Client: How does a binder grip a site where methionines and aromatic rings lie among acidic residues, along strands and loops? It has to cover the greasy surface without leaving polar groups stranded. My target is the copper chaperone PCu(A)C from Streptomyces goshikiensis, and I start from a 92-residue minibinder.

Target: MTQRPQSPAPAAGDVARWAPPPALAGWTVSGAAGSPPRIAAGNGRVFLPYGNSRDTAAFFEVTNIGGGEDRLTKVTSPSDSVGRTMLSRHESSGRGADTMRMTESVRVPAGATLAMSPFDVSVMTRMNSRWRAGEVVPFVLHFRHSAPVEVLAVVVRPGS

Starting binder: MKKKLKKEIIKKAEKLKKEVKKVGGKFAFSIDEEKGYVMVAVSIRGKSNDPEETLPEFKDFFIFFINYDDDEVNKISKAIDYAEDLLKKYKK

Consultant: The binder meets that surface mainly with three strands and its second helix. Every structure and outcome we discuss is a computed prediction, with no laboratory measurement behind it.

Client: In the binder's second strand, M39 rests against target M100. What does M39V do?

Consultant: The modelled interface deteriorates, and the binder's placement becomes uncertain. Valine is short and branched, so it may lack the reach that methionine has here.

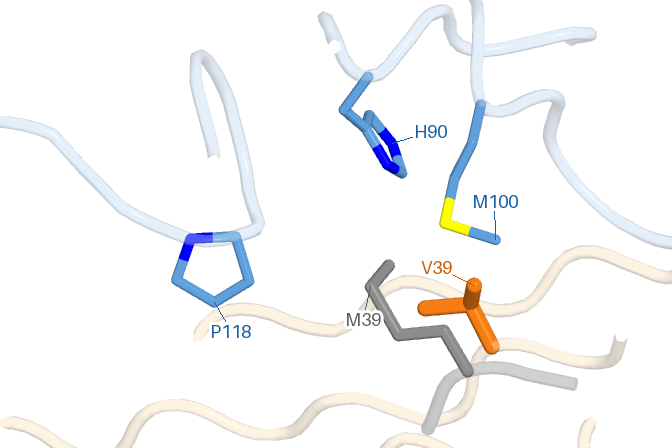
Binder swap M39V, laid onto the earlier pose near target H90, M100 and P118, with the old side chain gray, the new one orange and target residues blue. Each close-up shows one of several predicted models, with close polar atoms joined by dashes; only those that persist from model to model count as bonds in the text.

Client: Binder I31, in the first strand, touches target A97. How about I31R?

Consultant: Predicted binding holds level, so the start remains the running best. R31 forms backbone hydrogen bonds with target D98 and M100, and binder K17 gains a salt bridge to D98, while binder A79 loses target Y50. Backbone pairing needs no particular side chain, which may explain the tolerance.

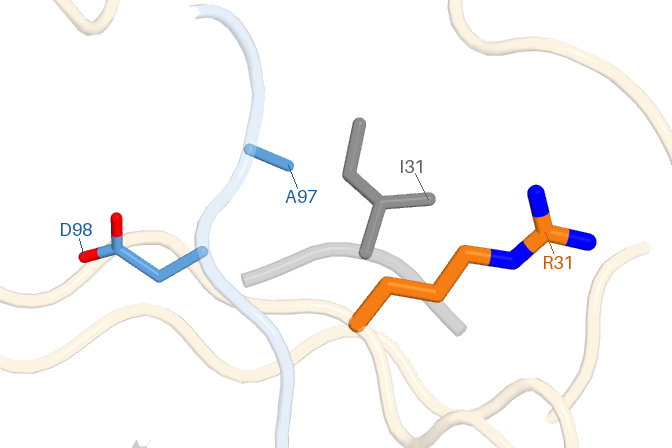
Binder swap I31R beside target A97 and D98.

Client: And I63R? That third-strand isoleucine packs against target F47, F59 and P118.

Consultant: It is predicted to diminish binding sharply, and no reliable pose emerges. Burying a charge among those nonpolar rings would probably cost it water with little in return.

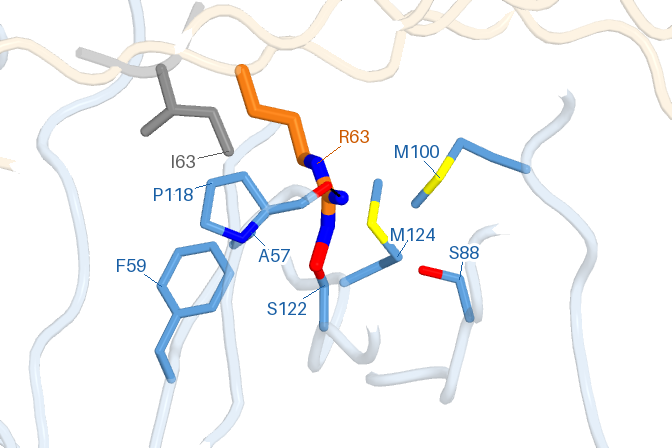
Binder swap I63R among target A57, F59, M100, P118 and M124.

Client: Further along that strand, N67 only grazes target D55. What about N67S?

Consultant: The modelled interface is essentially unchanged, and the swap is left behind. Serine grazes D55 too, so either small polar residue seems to contribute little.

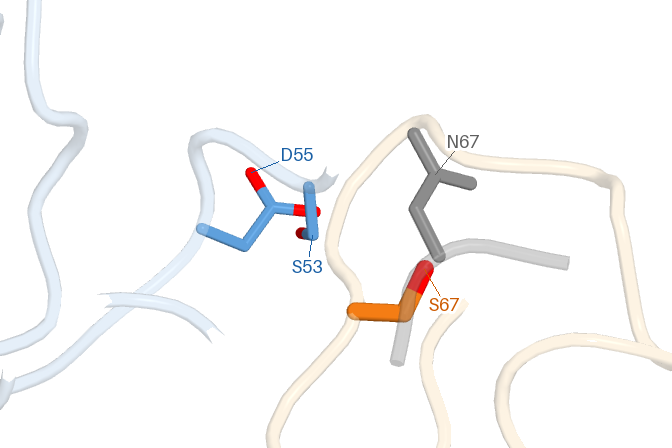
Binder swap N67S near target S53 and D55.

Client: Binder S30, in the first strand, lies against target D98 and M100. How does S30Q fare?

Consultant: Here the modelled interface deteriorates. The binder has no well-defined position, perhaps because glutamine is too long for a spot where the chains run close together.

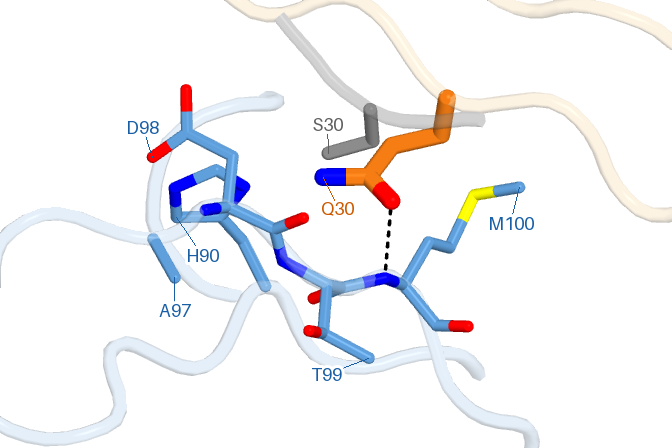
Binder swap S30Q with target H90 and A97 through M100.

Client: Take F29W+F64D. First-strand F29 touches target A97 and pairs its backbone with D98, while third-strand F64 contacts target Y50 and P158.

Consultant: Together they are predicted to diminish binding, and the pose is in doubt. Tryptophan could crowd the strand pairing, or aspartate could spoil a nonpolar contact; this design cannot separate the two.

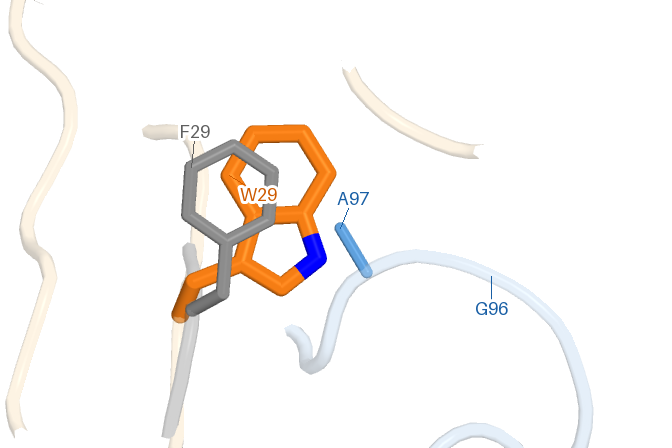
Binder swap F29W beside target G96 and A97.

Client: What of I31T+Y37H? I31 touches target A97, and second-strand Y37 packs against and hydrogen-bonds to target D55.

Consultant: Predicted binding hardly moves, so we keep the start. T31 pairs its backbone with target D98 and M100, while H37 only brushes D55 and M100. Binder K17 gains a salt bridge to target D98, binder S30 trades target M100 for T99, and binder A79 leaves target Y50. The gains and losses may cancel.

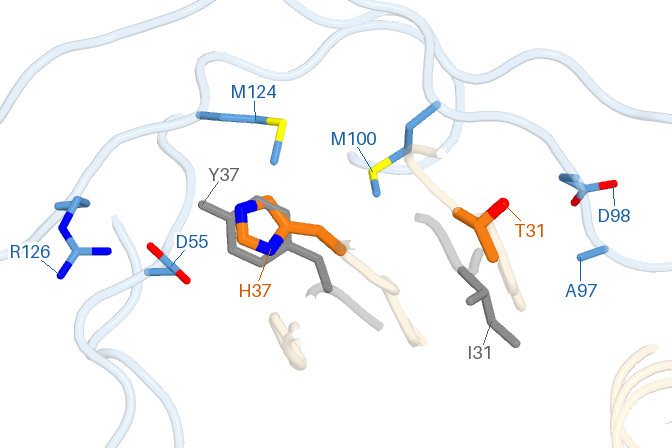
Binder swaps I31T+Y37H near target D55, A97, D98, M100 and M124.

Client: Neither L55, in a binder loop, nor F58, in the third strand, has a lasting target contact. What comes of L55E+F58Y?

Consultant: The modelled interface improves, making this the running best. Neither new residue holds a steady contact either, so the contacts don't explain it. Both swaps add polarity and might affect the binder's own fold, but neither can be credited alone.

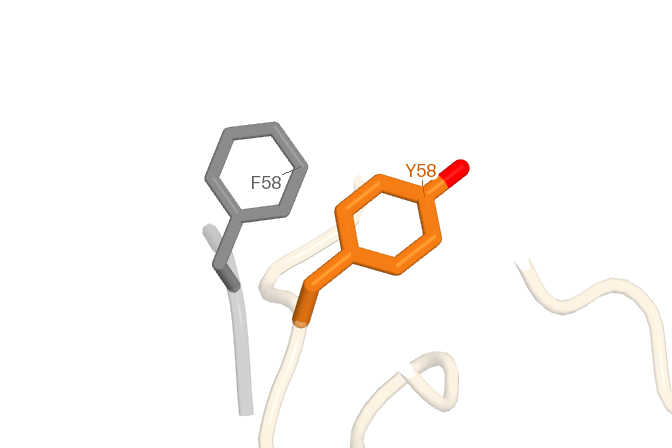
Binder swap F58Y, with no target residue close enough to draw.

Client: On that background, consider S43W+D60Q. Second-strand S43 touches target F119, and third-strand D60 skims target S160.

Consultant: The pair is predicted to diminish binding. W43 reaches target S117 and F119, and Q60 lies against target F47, so new contacts are no guarantee of a better design. The added bulk or the lost negative charge could be responsible.

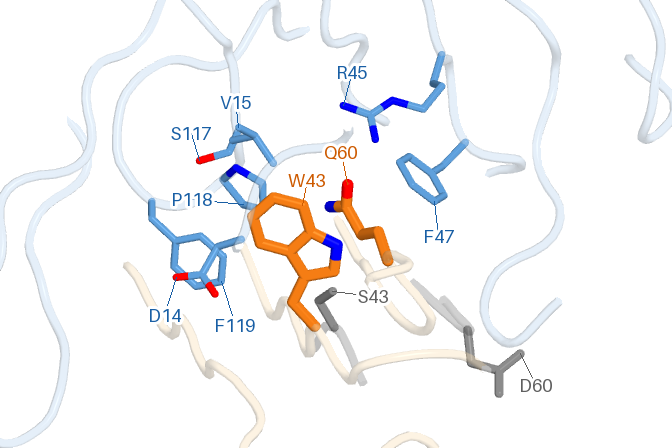
Binder swaps S43W+D60Q near target R45, F47, S117 and F119, with the old binder laid onto the new pose.

Client: And I31H+A41R? I31 now touches target A97 and pairs with D98's backbone, while second-strand A41 sits against target P118 and F119.

Consultant: The modelled interface deteriorates badly, leaving no trustworthy pose. Since position 31 has accepted other residues, I suspect the large, charged arginine in alanine's nonpolar niche, though that swap is not isolated.

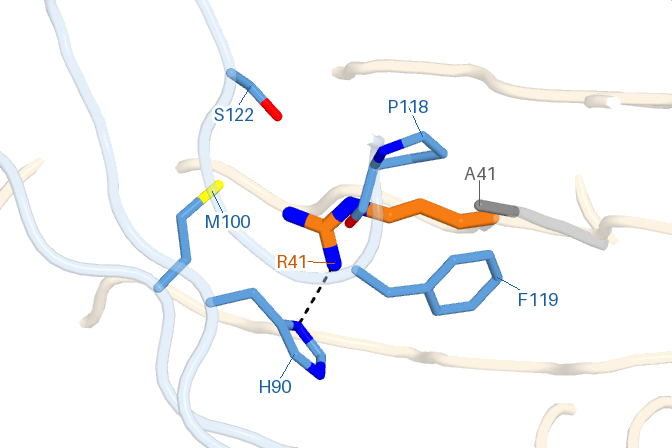
Binder swap A41R near target H90, M100, P118 and F119.

Client: Binder I10, in the first helix, touches target G96, and first-strand K26 lies against target F119. What happens with I10Q+K26S?

Consultant: Predicted binding drops steeply, and where the binder sits is unclear. Lysine's hydrocarbon stem can cover an aromatic ring as serine cannot, and glutamine is more polar than isoleucine. Either loss might matter.

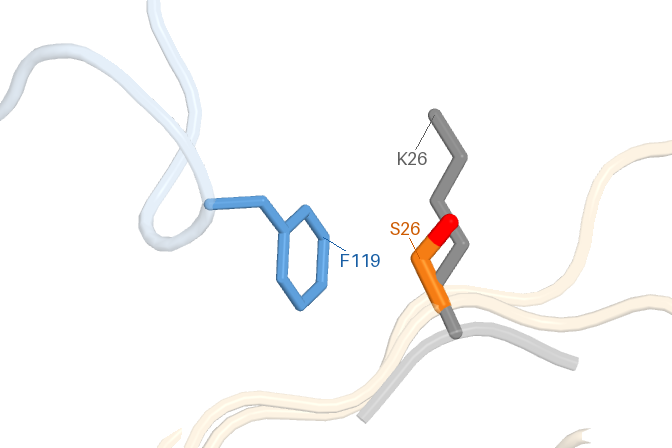
Binder swap K26S beside target F119.

Client: In the running best, binder Y37 contacts target M100 and M124. How about Y37W?

Consultant: It neither boosts nor diminishes predicted binding appreciably, and is not kept. Tryptophan covers target M86, M100 and M102, and binder D60 gains a backbone hydrogen bond to target G159. However, binder S30, I31 and M39 lose contacts with target M100, D98 and P118 respectively. The larger ring seems to redistribute the packing.

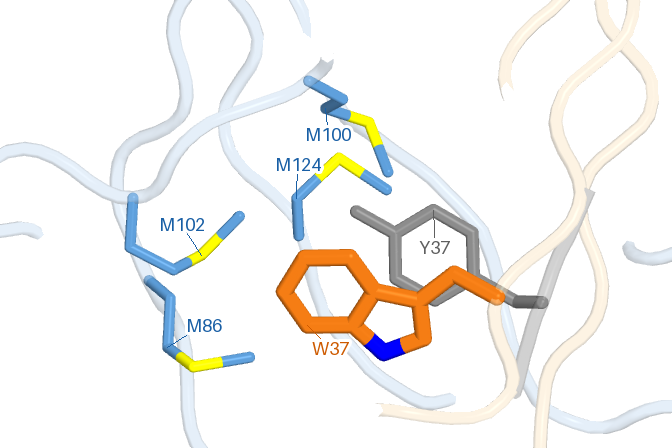
Binder swap Y37W among target M86, M100, M102 and M124.

Client: In the binder's second helix, A79 meets target Y50. What does A79V do?

Consultant: The modelled interface comes out about even, so the running best stands. Valine still meets Y50, though binder I31 loses its backbone bond to target D98. There appears to be room for the extra bulk, but no reward.

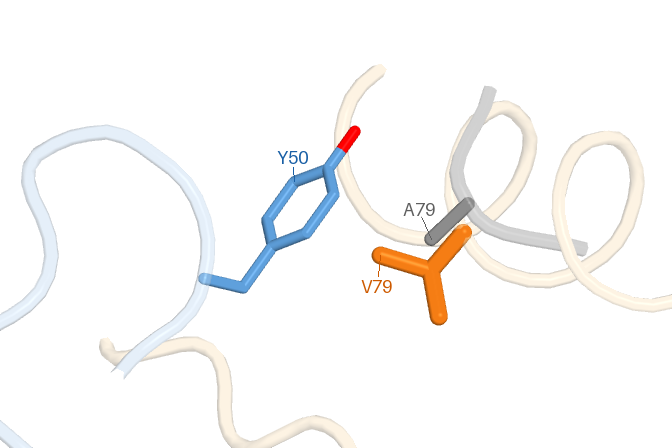
Binder swap A79V beside target Y50.

Client: Consider A28G+K35E. First-strand A28 rests on target F119, and K35, in a binder loop, lightly touches target M86.

Consultant: This design is predicted to diminish binding. G28 only skims target D98 and F119, and E35 has no stable contact, although binder M39 picks up target H90. Glycine removes a methyl group and may loosen the strand, but the charge reversal could also contribute.

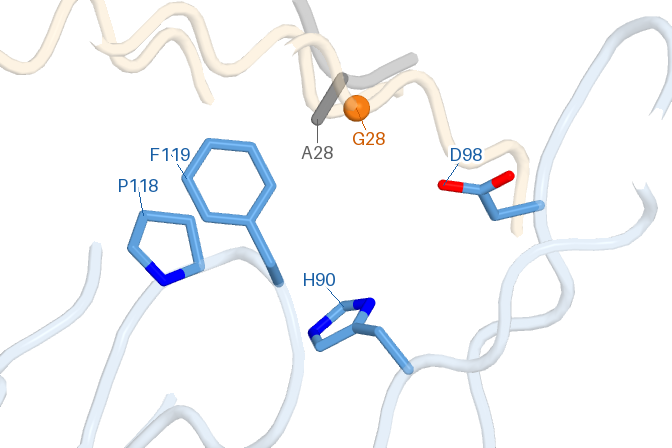
Binder swap A28G near target H90, D98, P118 and F119.

Client: Binder D32, in the first strand, makes only glancing contact with target M100. And D32Y?

Consultant: The modelled interface deteriorates severely, with no dependable pose. Aromatic rings often suit methionine, but this one may not fit, or the aspartate may help shape the neighbouring turn.

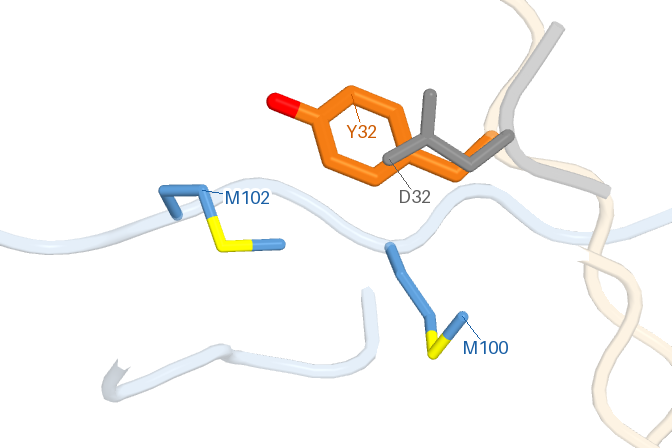
Binder swap D32Y near target M100 and M102.

Client: Third-strand F65 packs against target D55, T56, A57 and M124, with a backbone hydrogen bond to S53. What about F65V?

Consultant: It is predicted to boost binding greatly and becomes the running best. Valine keeps target D55, T56 and M124. Binder I31 gains a backbone bond to target M100, binder D32 packs on M100 and binder K35 reaches target M102, while binder M39 lets go of M100. A smaller, strand-favoring side chain plausibly lets the sheet settle more snugly.

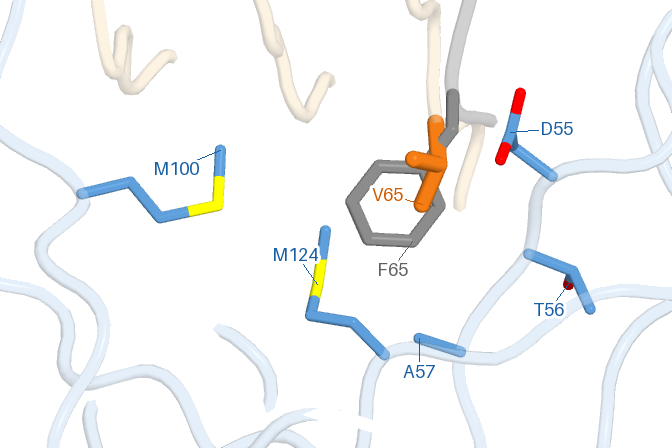
Binder swap F65V with target D55, T56, A57, M100 and M124.

Client: In the same strand, F61 touches target G159 and pairs with its backbone. How does F61V fare?

Consultant: Predicted binding stays much the same, and the swap is not adopted. Valine gives up the packing but retains the backbone bond, suggesting that the ring is dispensable.

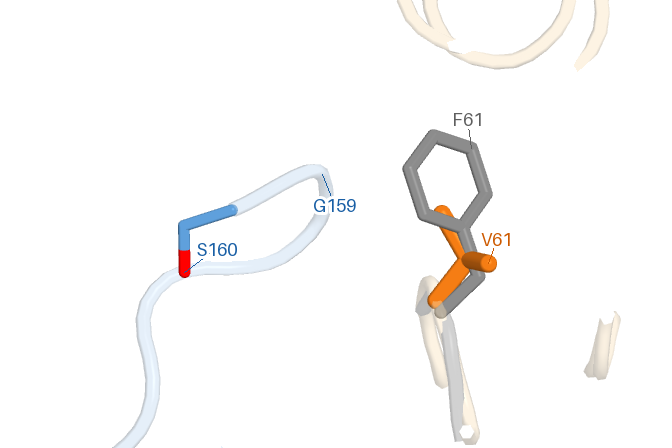
Binder swap F61V beside target G159 and S160.

Client: Which design is best overall?

Consultant: The one carrying L55E+F58Y+F65V. Its modelled interface is confident and improves greatly on the start.

Final binder: MKKKLKKEIIKKAEKLKKEVKKVGGKFAFSIDEEKGYVMVAVSIRGKSNDPEETEPEYKDFFIFVINYDDDEVNKISKAIDYAEDLLKKYKK

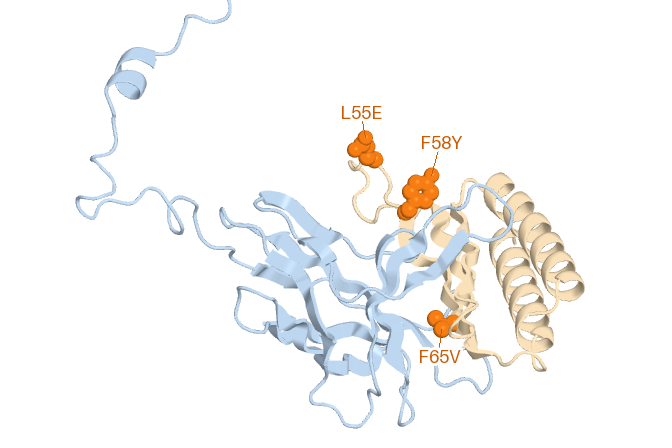
The final complex, with the target pale blue, the binder pale orange and side chains that differ from the start as orange spheres.

Client: So what does this target want from a binder?

Consultant: The predictions favor a sheet that pairs its backbone with the target on both sides: binder F29 and I31 with target D98 and M100, and binder F61 with target G159. Between them, they favor nonpolar I63 against target F47, F59 and P118, and compact valine at binder position 65 against target D55, T56 and M124. Binder position 39 prefers methionine to valine, and an aromatic residue at 37 covers the target's methionines.

Around that core, the best model has small binder residues A28, A41 and S43, plus K26's stem, on the target's P118 and F119 patch. Binder F64, A79 and Y82 meet target Y50, and binder D60 forms a salt bridge with target R45. Binder positions 31, 61, 67 and 79 allow some variation.

The predictions argue against a charge at binder position 63 and against enlarging S30 or D32. With less certainty, because those swaps come in pairs, they also discourage charges at 41 and 64, extra bulk at 43, and trimming 26 or 28.